Researcher: The target is the sugar 3,4-ketoisomerase QdtA cupin domain-containing protein from Bacteroidota: MNTMVRITPLDPVGNDERGYTCEYFHERMGRHLVIFRKAGTISGNHYHKGLSLTKSPEILILLSGQATLRYGNIQEPKIASIDIIVPSKIEIDAYVWHEIVTITDCTFIELGSLSEHAADTFRV

The starting nanobody, numbered sequentially rather than by an antibody scheme, is: QVQLQESGGGLVQPGGSLRLSCAASGSTSGLNIMGWYRQAPGKQRELVAAISSGGITNYADSVKGRFTISRDNAKNTVYLQMNSLKPEDTAVYYCTAVSFRRAAEYWGQGTQVTVSS

A model of the two together, with the target as the first chain:
Amino acid sequence: MNTMVRITPLDPVGNDERGYTCEYFHERMGRHLVIFRKAGTISGNHYHKGLSLTKSPEILILLSGQATLRYGNIQEPKIASIDIIVPSKIEIDAYVWHEIVTITDCTFIELGSLSEHAADTFRV
Amino acid sequence: QVQLQESGGGLVQPGGSLRLSCAASGSTSGLNIMGWYRQAPGKQRELVAAISSGGITNYADSVKGRFTISRDNAKNTVYLQMNSLKPEDTAVYYCTAVSFRRAAEYWGQGTQVTVSS
């Protein structure tokens, strides 16, 4: 069990020669972000304090591509890394430093608004 | 890159004290957290103590009240004062540091602490 981050693969509810269909469940209403990132880029290098409910935890869905999540509690001298299986839900707790390194072009959804993100983003 | 150099290890009798030092050199700006891990033979490495650049500390339960971590940010040096040493404190002690900006953790080569009659 990982108490800082959780990566949950989305199981296909449909799969045939055209591809697959997956579901995710959430109760977060309002604005969400659709995010594209080019291969070889780094996003994040920050943490959140949980001032917004959408950052306690932060939730991202990796829809396509290959990416690595680097993370660590801001009070511990340790950084961990995990390759994200696509498609997956990614949960990141408050006070966890994190960044995402894309290996290929990637598309994400973030379950939260840009204003909530901007209001609750801090560098260590 | 960052190089970590430990000093201060050695042989001490039970109940004795040692002070470990670890100096960071190289690209040392932005070392957010420095600290100490230890590893006894046949065991996994375990966190002993950590200190942030702002002075917030974290200790393993087994050393609370006996060990004190401190840090000189200007010298990029971390210290571990180890009092009331016990045979179970015998281990190689590794200095560690993290820069979140660089997404990097750094490790020293380790210094032996032996607590024995």
């Amino acid at each position: 069990m990982n108490t800082m981050v959780r990566i949950t693969p989305l199981d296909p509810v449909g799969n045939d020669e055209r591809g697959y269909t997956c579901e995710y469940f959430h109760e977060r209403m309002g604005r969400h972000l659709v995010i594209f990132r080019k291969a070889g880029t780094i996003s994040g290098n920050h943490y959140h304090k949980g001032l917004s409910l959408t950052k306690s935890p932060e939730i991202l869905i990796l829809l396509s591509g290959q990416a690595t999540l680097r993370y660590g509690n801001i009070q511990e001298p340790k950084i961990a890394s995990i390759d994200i299986i696509v498609p997956s839900k990614i949960e990141i707790d408050a006070y966890v430093w994190h960044e995402i390194v894309t290996i290929t072009d990637c598309t994400f959804i973030e379950l939260g608004s840009l204003s909530e993100h901007a209001a609750d983003t801090f560098r260590v | 890159q960052v190089q970590l150099q430990e000093s201060g290890g050695g042989l001490v009798q039970p109940g004795g004290s040692l002070r470990l030092s670890c100096a960071a050199s190289g690209s040392t700006s932005g070392l957010n957290i420095m600290g100490w891990y230890r590893q006894a033979p046949g065991k996994q490495r375990e966190l002993v103590a950590a200190i942030s650049s702002g002075g917030i500390t974290n200790y393993a339960d087994s050393v609370k009240g006996r060990f004190t971590i401190s840090r000189d940010n200007a010298k990029n040096t971390v210290y571990l004062q180890m009092n009331s040493l016990k045979p179970e404190d015998t281990a190689v002690y590794y200095c560690t540091a993290v820069s979140f900006r660089r997404a990097a953790e750094y490790w020293g080569q380790g210094t032996q602490v032996t607590v024995s009659s």

Modeller: All structures and effects here come from computation, and none from experiment.

Researcher: Binder Val98, in CDR3, rests against target Pro77, Lys78 and Ile79. How does binding shift, if at all, with Val98 to Asp?

Modeller: It is predicted to shift downward, with no reliable bound arrangement. Valine offers this target loop a nonpolar surface, whereas aspartate probably pays heavily for shedding water there, even with a lysine nearby.

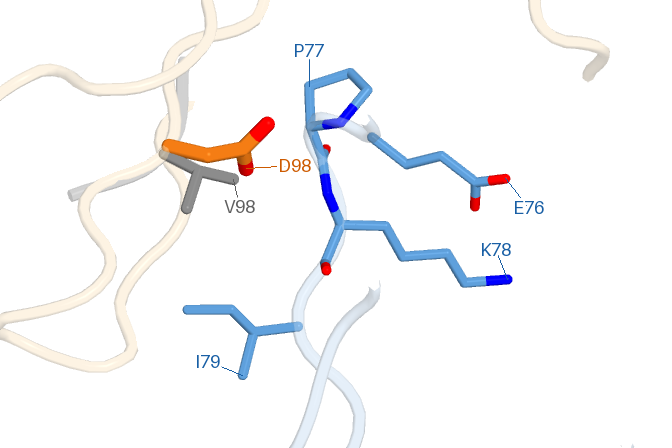
Binder Val98 to Asp, overlaid on the earlier pose, with the old side chain gray, the new one orange and target Glu76, Pro77, Lys78 and Ile79 blue. Here and below, any dashes link polar atoms that lie close in one sampled model; only those that persist from model to model count as bonds in the text.

Researcher: Next door, binder Ser99 only grazes target Ile79. Can I order Ser99 to Gly without losing binding?

Modeller: No, predicted binding drops, and the nanobody's placement becomes uncertain. So slight a contact hardly explains that. Glycine may make CDR3 too flexible to hold its neighbours in position.

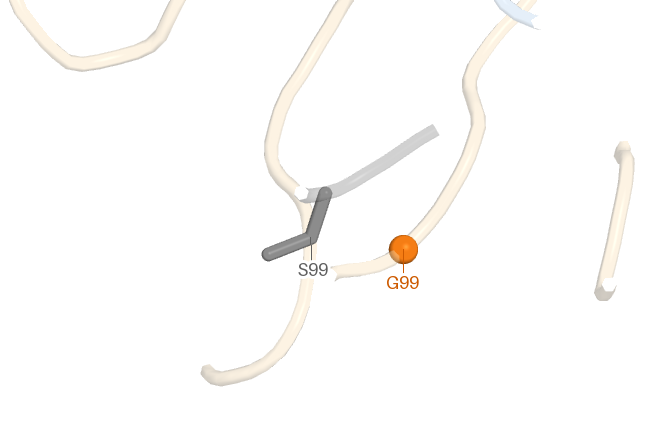
Binder Ser99 to Gly, with no target residue near enough to draw.

Researcher: In CDR2, binder Ile56 brushes target Gln75. What consequence does Ile56 to Tyr have?

Modeller: Modelled binding becomes weaker, and no convincing complex emerges. The larger aromatic ring may fit poorly at this edge of the interface.

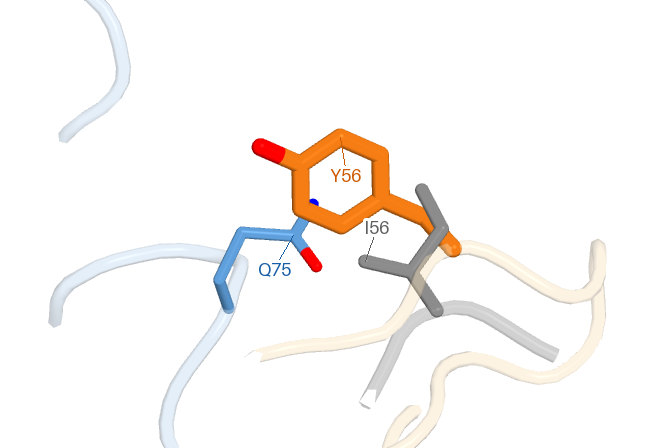
Binder Ile56 to Tyr beside target Gln75.

Researcher: Binder Val98 lies against target Pro77 through Ile79, and binder Phe100 against target Ile74, Ile79, Trp97 and Val124. Is Val98 to Tyr with Phe100 to Gly expected to keep, gain or lose binding?

Modeller: It is expected to lose binding, and its docking is unresolved. Tyrosine could crowd the target loop, while glycine removes a broad hydrophobic surface. Either could be responsible.

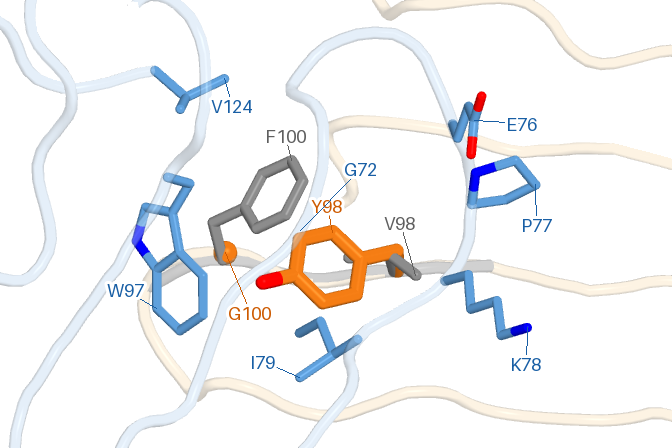
Binder Val98 to Tyr and Phe100 to Gly, overlaid on the earlier pose, near target Pro77, Ile79, Trp97 and Val124.

Researcher: Binder Asn32, in CDR1, meets target Val124, and binder Ile56 skims target Gln75. Briefly, what is the expected effect of Asn32 to Arg with Ile56 to Tyr?

Modeller: The pair is expected to diminish binding, and gives no trustworthy contacts. The tyrosine is already unfavourable alone, so this says little about arginine.

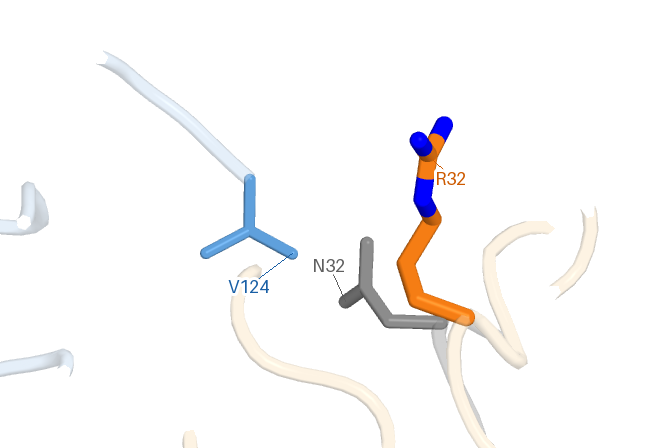
Binder Asn32 to Arg beside target Val124.

Researcher: In CDR3, Ala103 touches target Trp97, while Val98 covers target Pro77 through Ile79. How does binding shift with Val98 to Ile and Ala103 to Asn?

Modeller: The prediction shifts downward, without a settled pose. Both swaps add bulk where space may be tight, but their effects cannot be separated. The starting sequence remains the best design so far.

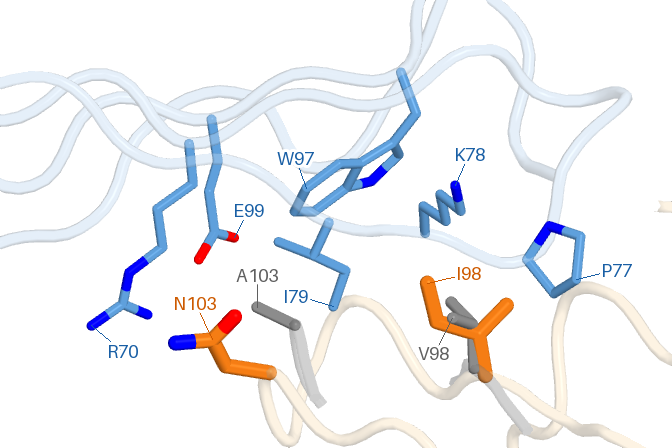
Binder Val98 to Ile and Ala103 to Asn near target Arg70, Pro77, Lys78, Ile79, Trp97 and Glu99.

Researcher: In CDR1, Ile33 contacts target Ile74, Gln75, Glu76 and Pro77, while Met34 has no lasting target contact. Can I order Ile33 to Val with Met34 to Asn without losing binding?

Modeller: Yes, binding is predicted to improve, and both swaps carry forward. Val33 keeps those contacts except Gln75, and Asn34 lightly touches target Pro77. Elsewhere, binder Asn58 gains a hydrogen bond to the backbone of target Gln75, binder Phe100 reaches target Gly72, and binder Ala50 leaves Pro77. The smaller side chains may let the target loop settle differently, though neither earns the credit alone.

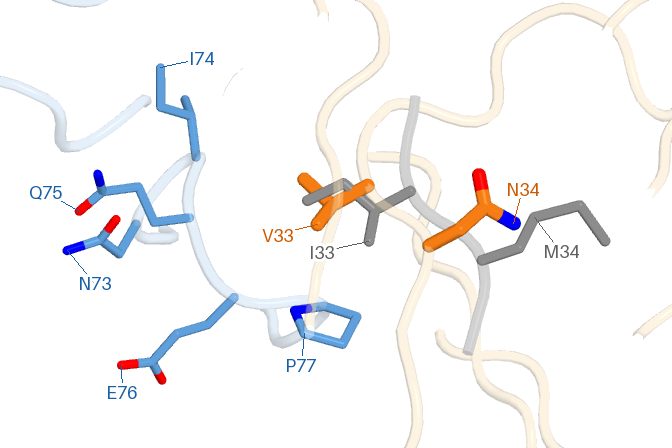
Binder Ile33 to Val and Met34 to Asn beside target Asn73 through Pro77.

Researcher: In that design, binder Ser52 in CDR2 just reaches target Ile74, and binder Ala103 just reaches target Ile79. What consequence does Ser52 to Trp with Ala103 to Thr have?

Modeller: Computed binding becomes much weaker, with no dependable structure for the complex. A bulky indole replacing serine could collide with the target loop, but the branched threonine may also contribute.

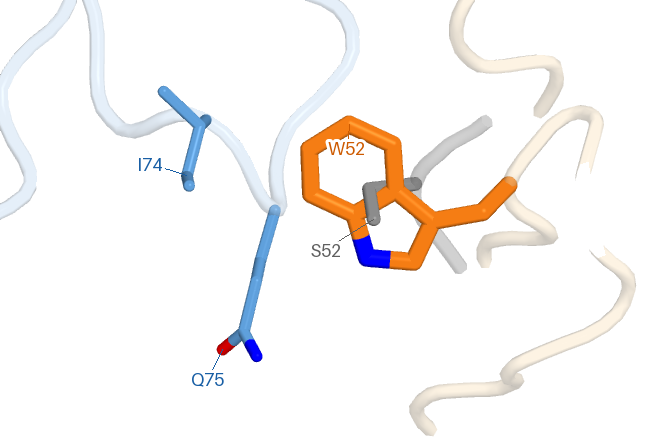
Binder Ser52 to Trp beside target Ile74 and Gln75.

Researcher: Binder Phe100 now nestles among target Gly72, Ile74, Ile79, Trp97 and Val124. Should Phe100 to Asp keep, gain or lose binding?

Modeller: It is predicted to lose a great deal, and no clear binding mode remains. This swap isolates position 100. The largely hydrophobic patch probably needs the ring to cover it, and a short, charged side chain is a poor substitute.

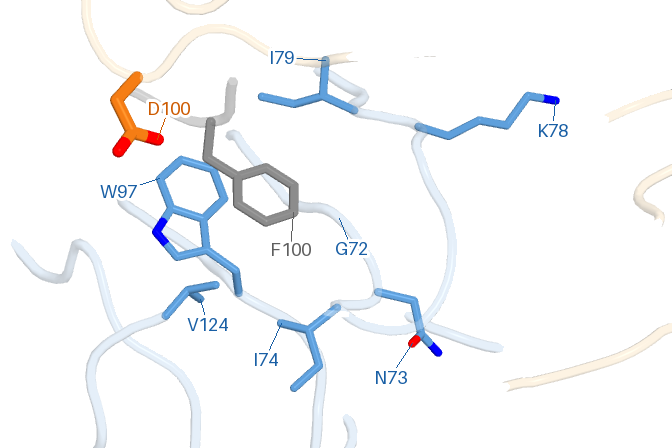
Binder Phe100 to Asp, overlaid on the earlier pose, among target Gly72, Ile74, Ile79, Trp97 and Val124.

Researcher: With binder Ser52 grazing target Ile74 and binder Phe100 on that same patch, what is the expected effect of Ser52 to Thr plus Phe100 to Glu?

Modeller: It is expected to diminish binding sharply, leaving the pose uncertain. Given the aspartate result, I suspect the carboxylate at 100, although this variant cannot judge threonine separately.

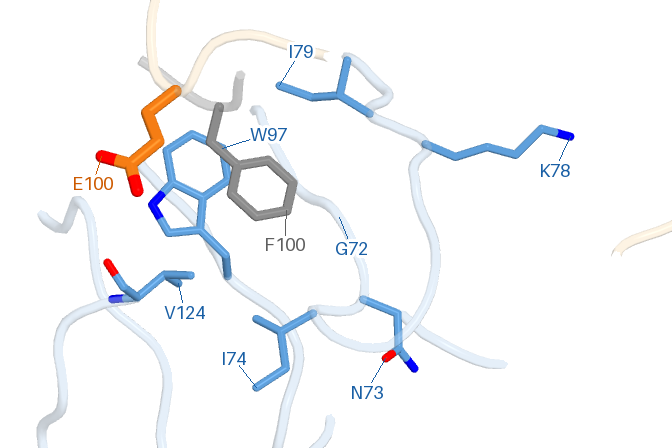
Binder Phe100 to Glu, overlaid on the earlier pose, among target Gly72, Ile74, Ile79, Trp97 and Val124.

Researcher: At the base of CDR3, Thr96 presses against target Pro77. Which way does binding shift, if at all, with Thr96 to Ser?

Modeller: It shifts upward in the prediction, so serine joins the best design so far. Ser96 only brushes Pro77, but binder framework residue Tyr37 gains a hydrogen bond to target Glu76. Binder Ile56 trades target Gln75 for Tyr95, and binder Leu47 loses Pro77. Removing a methyl group plausibly gives the proline room and lets the surrounding contacts rearrange.

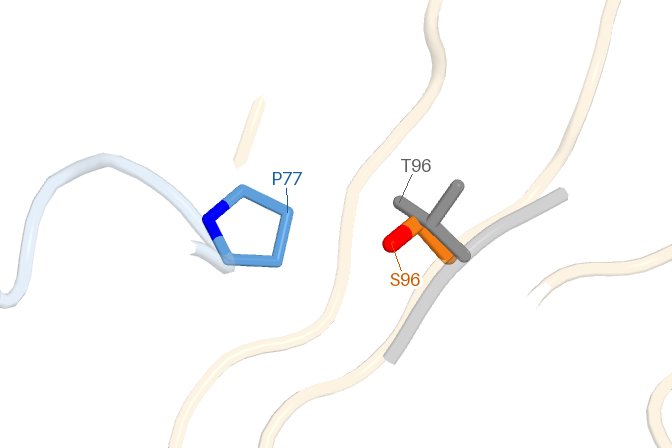
Binder Thr96 to Ser beside target Pro77.

Researcher: Binder Asn34 skims target Pro77, and binder Phe100 now sits on target Gly72, Ile79, Trp97 and Val124. Can I order Asn34 to Met with Phe100 to Glu without losing binding?

Modeller: No, predicted binding drops steeply, and the nanobody cannot be placed reliably. Charge on the hydrophobic patch is again the likely cause, obscuring any effect of restoring methionine.

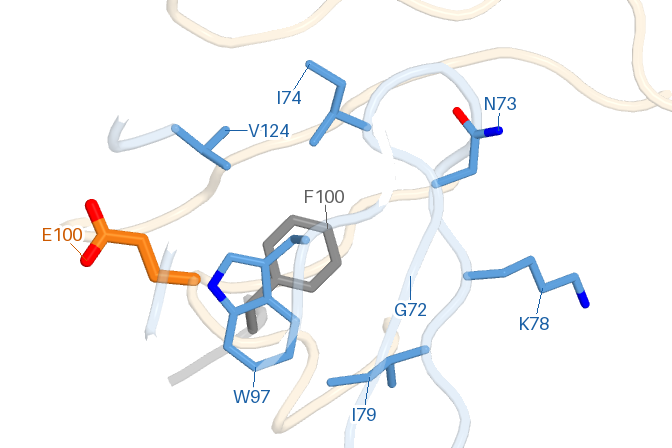
Binder Phe100 to Glu, overlaid on the earlier pose, near target Gly72, Ile79, Trp97 and Val124.

Researcher: Binder Asn58, in CDR2, lies against target Gln75 and hydrogen-bonds to its backbone, while binder Ser96 brushes target Pro77. What follows from Asn58 to Asp with Ser96 to Leu?

Modeller: Modelled binding becomes far weaker, with no credible pose. Asparagine can donate a hydrogen bond to a backbone carbonyl, which charged aspartate cannot. Leucine also adds bulk where trimming threonine helps. Either or both may explain the loss.

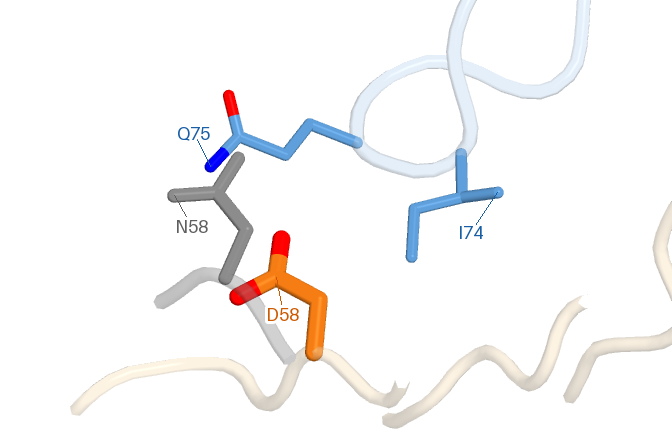
Binder Asn58 to Asp beside target Ile74 and Gln75.

Researcher: Binder Ser52 and Ser99 make only glancing contact with target Ile74 and Ile79, respectively. Is Ser52 to Thr with Ser99 to His expected to keep, gain or lose binding?

Modeller: It is expected to gain, and both swaps are kept. Thr52 fits against target Ile74 and Val124, while His99 has no persistent target contact. Binder Ile56 loses target Tyr95, and binder Arg45 comes near target Lys78, a potentially repulsive pairing. Threonine's extra methyl may supply useful packing, though histidine could help by shaping CDR3. This also points to glutamate as the problem in the earlier Thr52 variant.

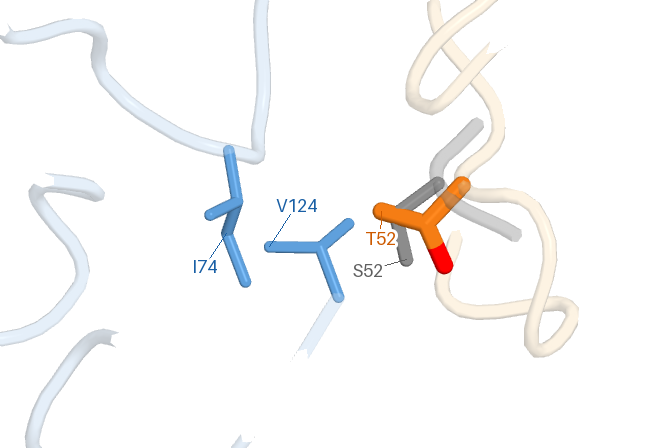
Binder Ser52 to Thr beside target Ile74 and Val124.

Researcher: In CDR3, Glu105 leans on target Lys78 and hydrogen-bonds to the backbone of target Ile79. In short, what effect is expected from Glu105 to Ala?

Modeller: It is expected to enhance binding, so alanine carries forward. Nonpolar contact with Ile79 replaces the hydrogen bond, and binder Arg45 is no longer close to target Lys78. Binder Val33 and Thr52 exchange target Ile74 for Gln75, and binder Ala50 regains target Pro77. Glutamate's hydrogen bond may not have repaid the cost of partly burying its charge, and easing the repulsion could also help.

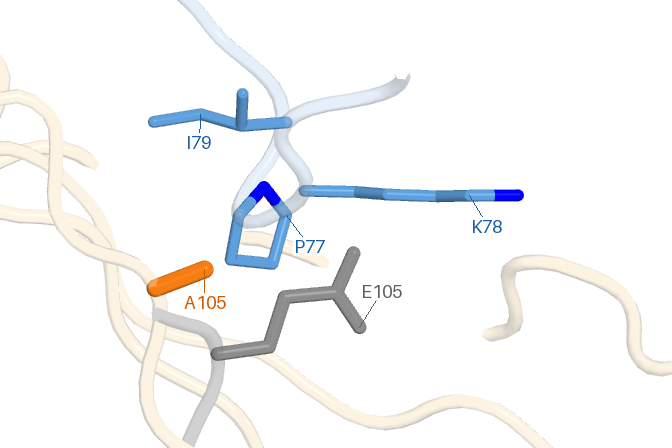
Binder Glu105 to Ala beside target Pro77, Lys78 and Ile79.

Researcher: Binder Asn32 still meets target Val124, and Ala104 in CDR3 grazes target Ile79. How does binding shift with Asn32 to Ser and Ala104 to Thr?

Modeller: It is predicted to shift far downward, with no well-defined complex. Serine may be too short to reach Val124, or threonine may disturb CDR3. Neither swap is kept.

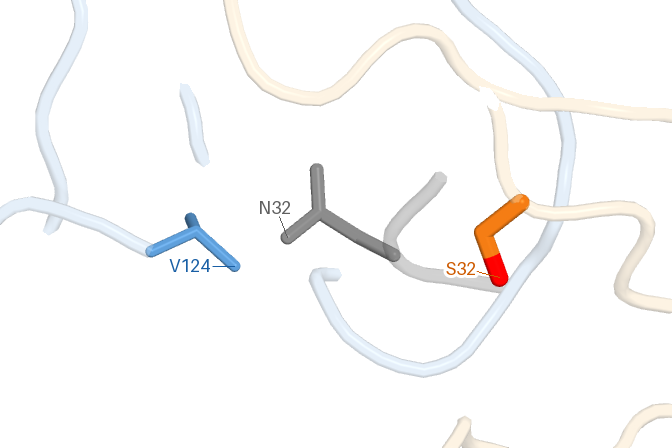
Binder Asn32 to Ser, overlaid on the earlier pose, beside target Val124.

Researcher: Which design is best overall?

Modeller: The one combining Ile33 to Val, Met34 to Asn, Ser52 to Thr, Thr96 to Ser, Ser99 to His and Glu105 to Ala. Its predicted binding is far better than the starting design's, and its interface is modelled with confidence.

Its sequence is: QVQLQESGGGLVQPGGSLRLSCAASGSTSGLNVNGWYRQAPGKQRELVAAITSGGITNYADSVKGRFTISRDNAKNTVYLQMNSLKPEDTAVYYCSAVHFRRAAAYWGQGTQVTVSS

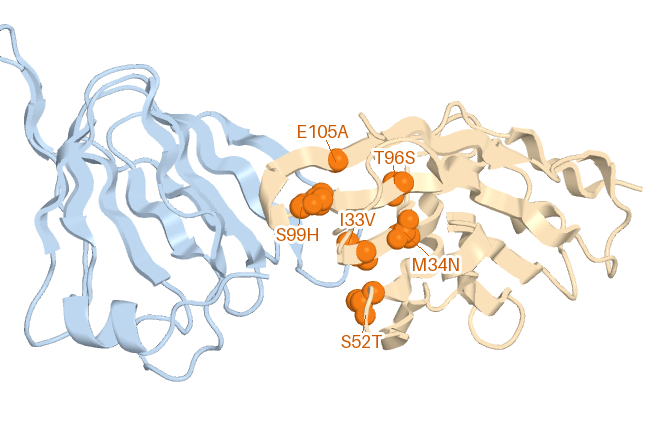
The whole final complex, with the target pale blue, the binder pale orange and side chains that differ from the start as orange spheres.

Researcher: What does this target want from a binder?

Modeller: The predictions favour compact, mostly nonpolar side chains around the target loop from Ile74 to Ile79. Binder Val33, Ala50, Ser96 and Val98 surround its Pro77, with Ser96 now hydrogen-bonding to the proline's backbone. Binder Thr52 meets target Gln75, and binder Ala105 meets target Ile79. Framework residues Tyr37, Leu47 and Trp107 add larger surfaces along the same loop.

They also favour keeping the aromatic ring of binder Phe100 against target Ile74, Ile79, Trp97 and Val124, flanked by binder Asn32 on Val124 and Ala103 on Trp97. The backbones of binder Arg101 and Ala103 add hydrogen bonds to target Asn45 and Arg70, respectively.

They disfavour acidic side chains at binder positions 98 and 100, glycine at 99 and tyrosine at 56. Tryptophan at 52 and extra bulk at 96, 98 or 103 also look risky, though that evidence comes only from paired swaps. At 96 and 105, predicted binding improves with a smaller side chain, even when that means giving up an existing contact.